# Mutational analysis of a minibinder against an iron-molybdenum cofactor biosynthesis domain

A protein surface rich in charged side chains is already well served by water, and a binder must compensate for each polar group that it buries. The site examined here, on a dinitrogenase iron-molybdenum cofactor biosynthesis domain-containing protein from Planctomycetota, posed this problem: acidic residues and arginines lay intermingled with a few nonpolar side chains across its strands, helices and loops. All structures and binding outcomes described here were predicted by computation, and none was measured.

Target sequence: MRIAIPLSGGVFSAHFGRSDAVLLCEADPATRGVDRRRRLERPKMGCDALPAWLGELAVDVVVCGGMGAGAREGLARRNIRVSAGHVGDDLEAVIASFLDHPEGLPQTPCRHEDHEHHHCRH

Starting sequence of the 70-residue minibinder: SASNFKMTARLRAKEIRDARRFARRYRDQPELVALAREMLRIARTAETPEEVGRFLDVRDEFFDILLAQP

Here is the predicted structure of the unmutated complex.
Amino acid sequence: MRIAIPLSGGVFSAHFGRSDAVLLCEADPATRGVDRRRRLERPKMGCDALPAWLGELAVDVVVCGGMGAGAREGLARRNIRVSAGHVGDDLEAVIASFLDHPEGLPQTPCRHEDHEHHHCRH
Amino acid sequence: SASNFKMTARLRAKEIRDARRFARRYRDQPELVALAREMLRIARTAETPEEVGRFLDVRDEFFDILLAQP
């Protein structure tokens, strides 16, 4: 499948809307194969045009840390799935996280300020 | 070149839809239309690593041309 990984300054951008580029590649979670990597700078456009641009690139899945509701809706209208909740500054770690969890990781409302009885580390 | 990427039924359907969309969207550009139609032809039946690799090579050429445009 064709995945898009948002970049900012050459590294993984955890927030989709802040990206200045994408890494496109073919990824297969079943074989863990990753090939045909292509880095593209985002055209100068508002963040609202980013889902349309990815649709023109035949993207199947966006791999991100977080994403706003408007962007999620724009991608859904174009049959682009979102794999969210991935973390890491290392692009290879983010790719590996996607191969392990192609549906994404659970996002909880817990905060790292853990004055509560439970530790939440997301 | 050959690819270990599997063309599942869901992915095949998606690649067919995209190739049809590209042929329609870029119909004023004969080279892009020709590549989009070649993608469609291969996507319908590609099974082997060599056939899937050929599909991906055609798709890469399509995007090389598209993205080189001003």

In each round, a script introduced a mutation into the best design so far, termed the parent.

## Round 1: Arg25→Lys

Binder Arg25, in helix 1, lay against target Glu56 and formed a salt bridge with it. With Arg25→Lys, the predicted hold of the binder on the target tightened, and the mutation was carried forward. Lysine kept the salt bridge without the close packing. Its charge apparently sufficed, although the contacts did not explain the improvement.

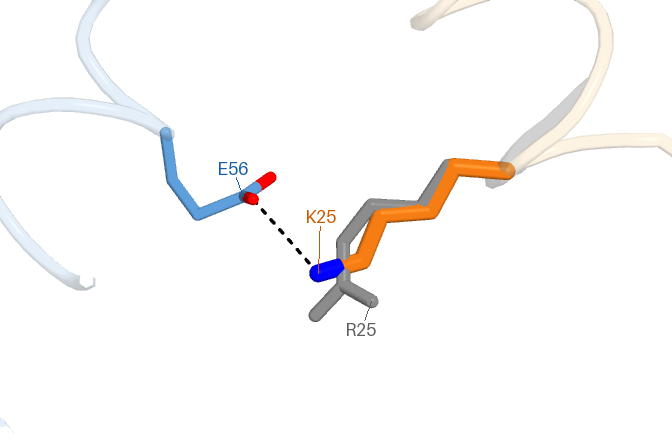
Arg25→Lys beside target Glu56, with the old side chain in gray, the new one in orange and the target residue in blue. Dashes in these pictures mark polar contacts in a single prediction; the discussion ignores those that don't recur across predictions.

## Round 2: Tyr26→Lys

The neighbouring binder residue, Tyr26, only grazed target Glu56. The complex with the Tyr26→Lys variant was predicted to be less tight than with the parent, which was retained. Lysine found no lasting partner on the target, and binder Lys14 shifted its hydrogen bond from the backbone of target Ala58 to that of Val59. The ring may have helped to position helix 1.

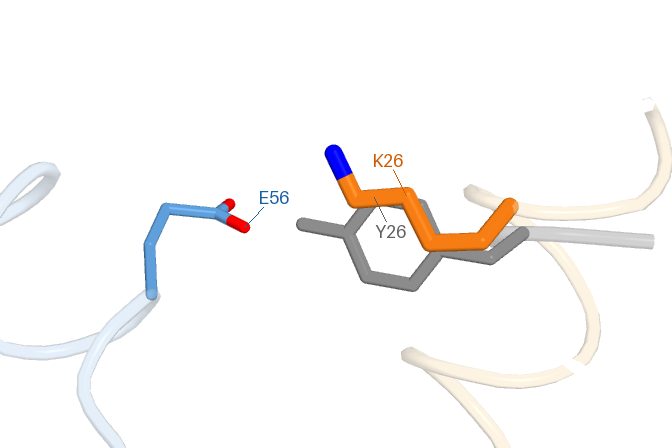
Tyr26→Lys, shown with target Glu56.

## Round 3: Arg17→Glu

Arg17→Glu reversed the charge of a binder residue in helix 1 that made marginal contact with target Asn79. The modelled interaction suffered, and the mutation was discarded. Glutamate touched Asn79 just as lightly, while binder Lys14 again switched backbone partners. An added negative charge may have been unfavourable on a helix facing target Glu56 and Asp60.

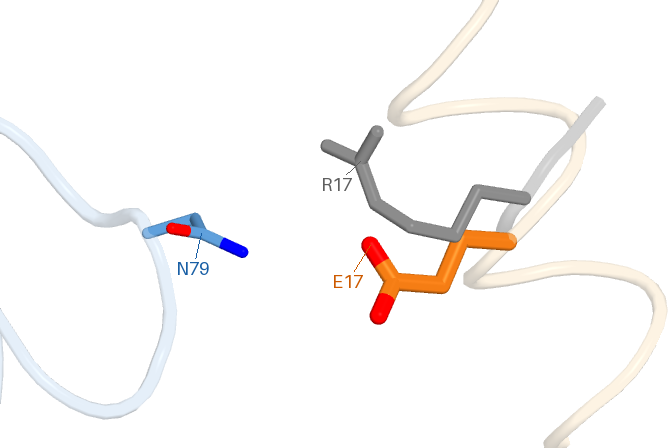
Arg17→Glu, shown with target Asn79.

## Round 4: Lys6→Tyr

Lys6→Tyr was evaluated in the binder's N-terminal loop, where Lys6 made a backbone hydrogen bond to target Asp28. This variant was predicted to bind far more strongly than the parent, and replaced it. Tyrosine preserved the bond and rested against target Thr31. Binder Asn4 gained a backbone hydrogen bond to the same threonine, and binder Phe5 and Leu11 met target Ala27 and Met1, respectively. The ring probably helped to seat the whole loop, outweighing the loss of binder Lys14's bond to target Ala58.

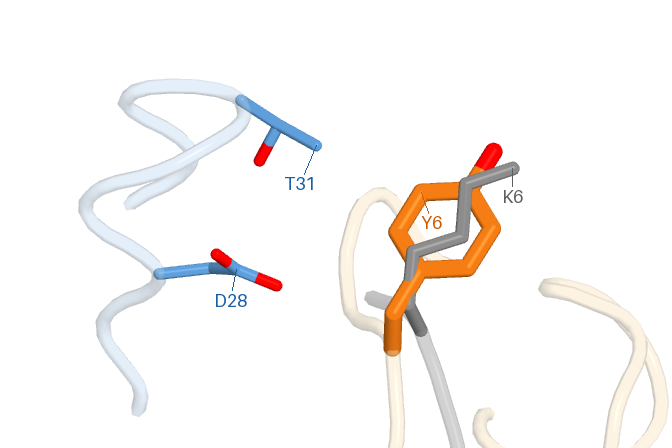
Lys6→Tyr, shown with target Asp28 and Thr31.

## Round 5: Leu11→Val

Binder Leu11, in helix 1, now lay against target Met1. According to the model, Leu11→Val weakened the interface, so leucine stayed. Valine made no consistent contact with the target, and binder Phe22 lost its packing against target Glu56. The shorter, β-branched side chain presumably fitted less well, and valine is also less suited to helices.

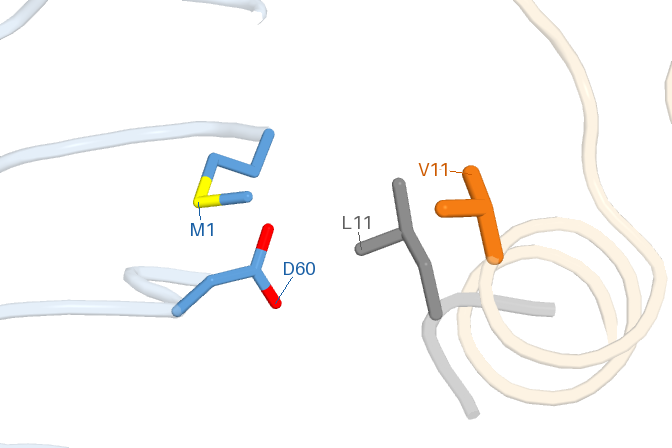
Leu11→Val, shown with target Met1 and Asp60.

## Round 6: Phe63→Trp

In helix 3, binder Phe63 nestled against target Arg2, Leu57 and Ala58. With Phe63→Trp, the computed hold on the target loosened greatly, and the parent was kept. Tryptophan still reached Arg2 and Leu57 but lost Ala58, and binder Leu11 parted from target Met1. The larger ring probably could not be accommodated without displacing other parts of the interface.

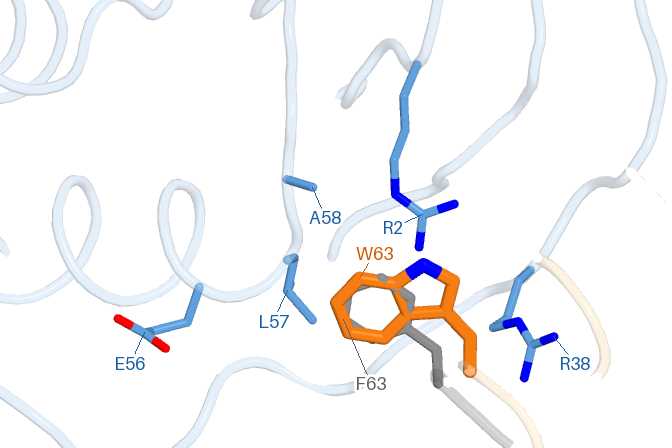
Phe63→Trp, shown with target Arg2, Arg38, Glu56, Leu57 and Ala58.

## Round 7: Leu11→His

Leu11→His placed a polar ring where the binder's leucine met target Met1. The resulting complex was predicted to be less tight than the parent's, and the variant was set aside. Histidine only brushed Met1, and binder Tyr6 lost its backbone hydrogen bond to target Asp28. Like valine, histidine seemed unable to reproduce the fit of leucine.

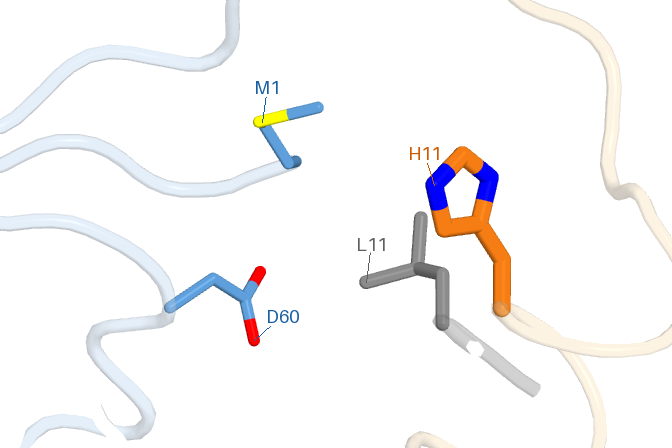
Leu11→His, shown with target Met1 and Asp60.

## Round 8: Arg59→Glu

Binder Arg59, in helix 3, formed a salt bridge with target Glu26 and lay against target Arg2 despite their like charges. The predicted interaction suffered severely with Arg59→Glu, which was not adopted. The variant could not be placed reliably on the target, leaving its contacts unknown. Exchanging attraction to Glu26 for repulsion was a plausible cause.

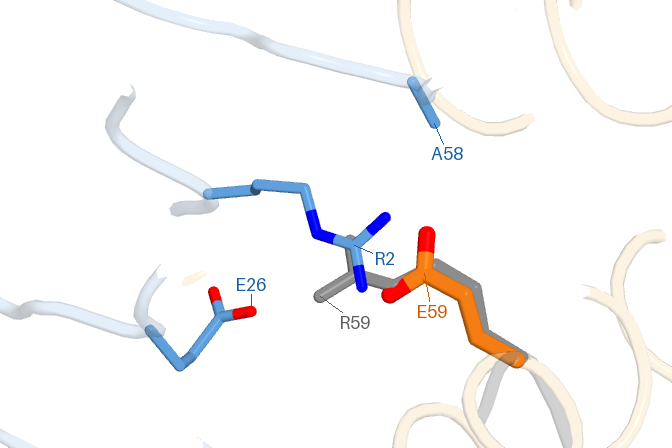
Arg59→Glu superimposed on the parent's pose, with target Arg2, Glu26 and Ala58.

## Round 9: Lys14→Leu

Lys14→Leu was evaluated in helix 1. Binder Lys14 contacted target Asp60 and Asn79, forming a salt bridge with the former, and donated a hydrogen bond to the backbone of target Val59. The variant was expected to bind far more weakly than the parent and was dropped. No dependable bound arrangement emerged, probably because leucine could supply neither polar interaction.

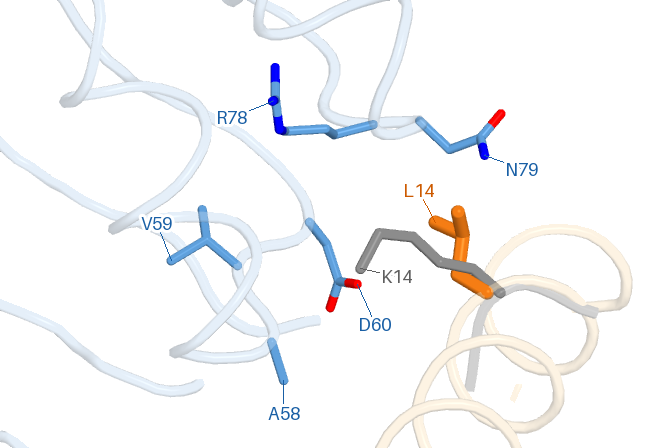
Lys14→Leu superimposed on the parent's pose, with target Ala58, Val59, Asp60, Arg78 and Asn79.

## Round 10: Glu15→Asn

Binder Glu15, also in helix 1, held its negative charge close to that of target Asp60. The model indicated that Glu15→Asn strengthened the interface, and this variant became the parent. Asparagine made only slight contact with the aspartate, so the gain most likely came from relieving repulsion.

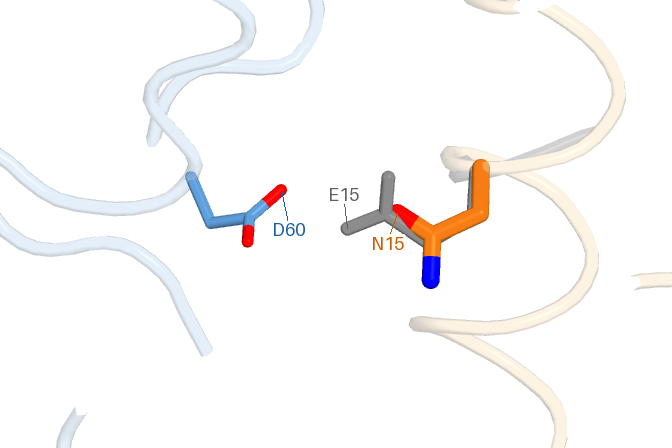
Glu15→Asn, shown with target Asp60.

## Round 11: Leu56→Trp

Binder Leu56, in helix 3, rested on target Glu26 and Arg36. With Leu56→Trp, the predicted hold loosened sharply, and leucine was retained. Tryptophan kept both contacts and added a hydrogen bond to Glu26, but binder Arg10 and Leu67 lost their packing against target Arg81 and Arg38, respectively. Its bulk may have shifted the binder at a cost that the new bond could not repay.

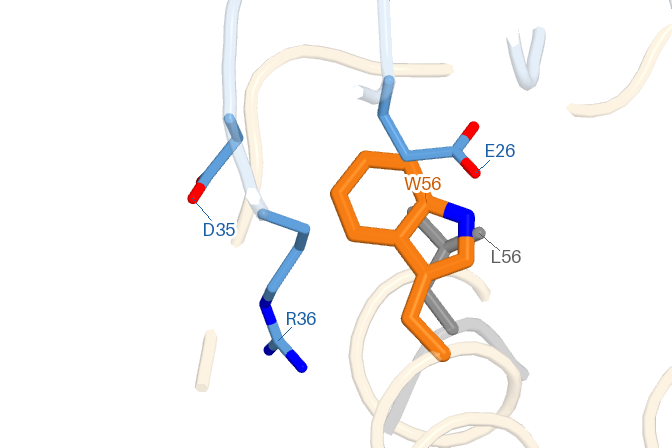
Leu56→Trp, shown with target Glu26, Asp35 and Arg36.

## Round 12: Arg17→Gln

Arg17→Gln put a neutral amide in place of the binder arginine that skimmed target Asn79. The modelled complex was about as tight as the parent's, and the parent stood. Glutamine formed a hydrogen bond to Asn79, perhaps merely replacing one to water. Together with Arg17→Glu, this suggested that the position could give up a positive charge more readily than accept a negative one.

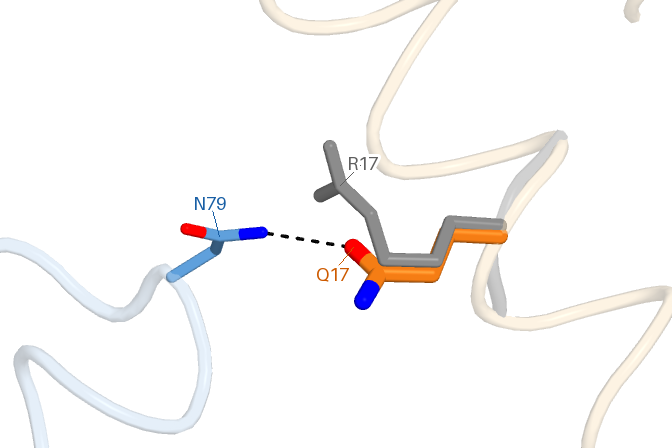
Arg17→Gln, shown with target Asn79.

## Round 13: Phe5→Leu

Phe5, in the binder's loop, lay across target strand residues Glu26, Ala27, Asp28, Gly33, Val34 and Asp35. The computed interaction suffered heavily with Phe5→Leu, and the mutation was rejected. Leucine held no stable contact, and binder Asn4 and Tyr6 lost their backbone hydrogen bonds to the target. The broad, flat ring appeared to anchor the surrounding loop.

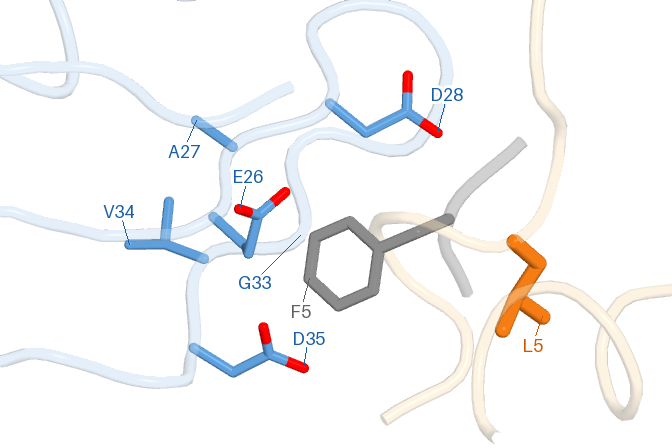
Phe5→Leu, shown with target Glu26, Ala27, Asp28, Gly33, Val34 and Asp35.

## Round 14: Leu67→Met

Leu67→Met was evaluated in helix 3, where the binder's leucine sat against target Arg38 and Leu40. This variant was predicted to bind much more weakly than the parent and was not kept. Methionine left both partners and scarcely reached target Leu57, while the binder's N-terminal loop also lost contacts. Branched leucine may have steadied the binder in a way that flexible methionine could not.

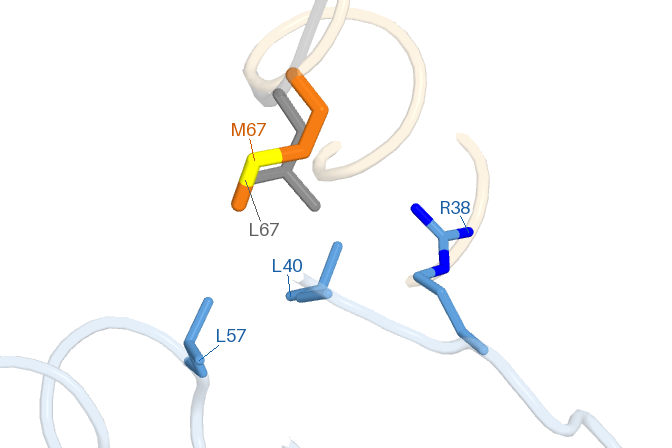
Leu67→Met, shown with target Arg38, Leu40 and Leu57.

## Round 15: Leu11→Phe

In the current parent, binder Leu11 contacted target Met1 and Asp60. In the model, Leu11→Phe weakened the interface greatly, and the parent was retained. Phenylalanine kept both partners, so the contacts did not explain the loss. Taken with valine and histidine, the result suggested a narrow preference for the size and shape of leucine.

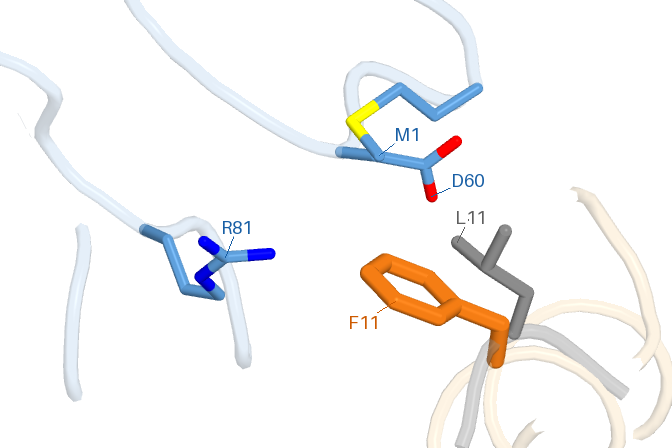
Leu11→Phe, shown with target Met1, Asp60 and Arg81.

## Round 16: Arg59→Ile

Arg59→Ile removed the binder side chain that paired with target Glu26 and leaned on target Arg2. With this mutation, the predicted hold became far looser, and arginine stayed. Isoleucine lacked the salt bridge and only grazed Arg2, while several contacts of helix 1 were rearranged. Both substitutions at this position were consistent with a need for a long, positive side chain reaching Glu26.

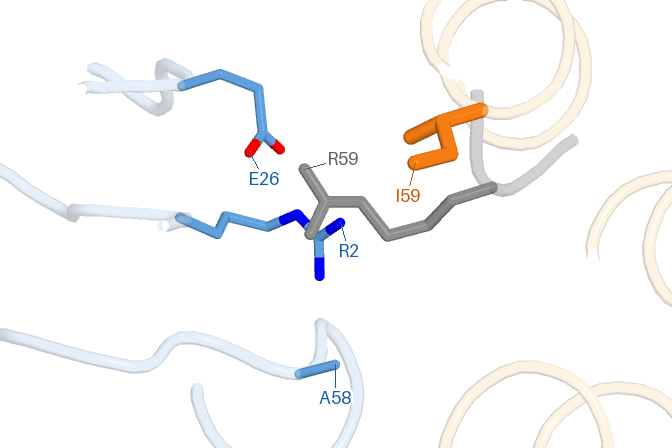
Arg59→Ile, shown with target Arg2, Glu26 and Ala58.

## The design carrying Lys6→Tyr, Glu15→Asn and Arg25→Lys

The best design overall combined these three mutations. Its interface was modelled with confidence, and it was predicted to bind far more strongly than the starting design.

Final sequence: SASNFYMTARLRAKNIRDARRFARKYRDQPELVALAREMLRIARTAETPEEVGRFLDVRDEFFDILLAQP

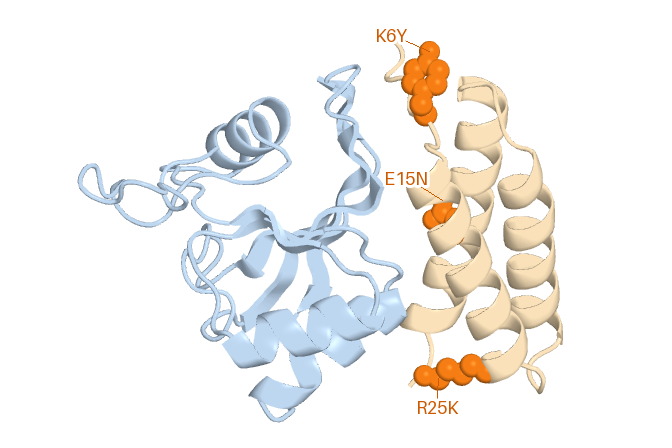
The whole final complex, with the target in pale blue, the binder in pale orange and the side chains introduced by Lys6→Tyr, Glu15→Asn and Arg25→Lys as orange spheres.

## What the predictions favoured at this site

The predictions favoured a binder supported by its N-terminal loop and two helices. In the loop, aromatic side chains were preferred, with Phe5 spread over the target's strands and Tyr6 against target Thr31. Helix 1 fared best with Leu11 against target Met1, Lys14 paired with target Asp60, a neutral residue at position 15 and Lys25 opposite target Glu56.

In helix 3, the preference was for Arg59 paired with target Glu26, flanked by nonpolar Leu56, Phe63 and Leu67. Binder Asp57, Asp60 and Asp64 also formed salt bridges with the target's arginines at positions 2, 36 and 38, although no mutation tested their contribution.

The predictions disfavoured acidic residues at binder positions 15 and 17, loss of the positive charge at 14 or 59, and lysine in place of Tyr26. They also disfavoured larger rings at 11, 56 and 63, smaller side chains at 5 and 11, and methionine at 67. Nonpolar character alone therefore seemed insufficient without a matching shape, and an added hydrogen bond did not by itself improve predicted binding.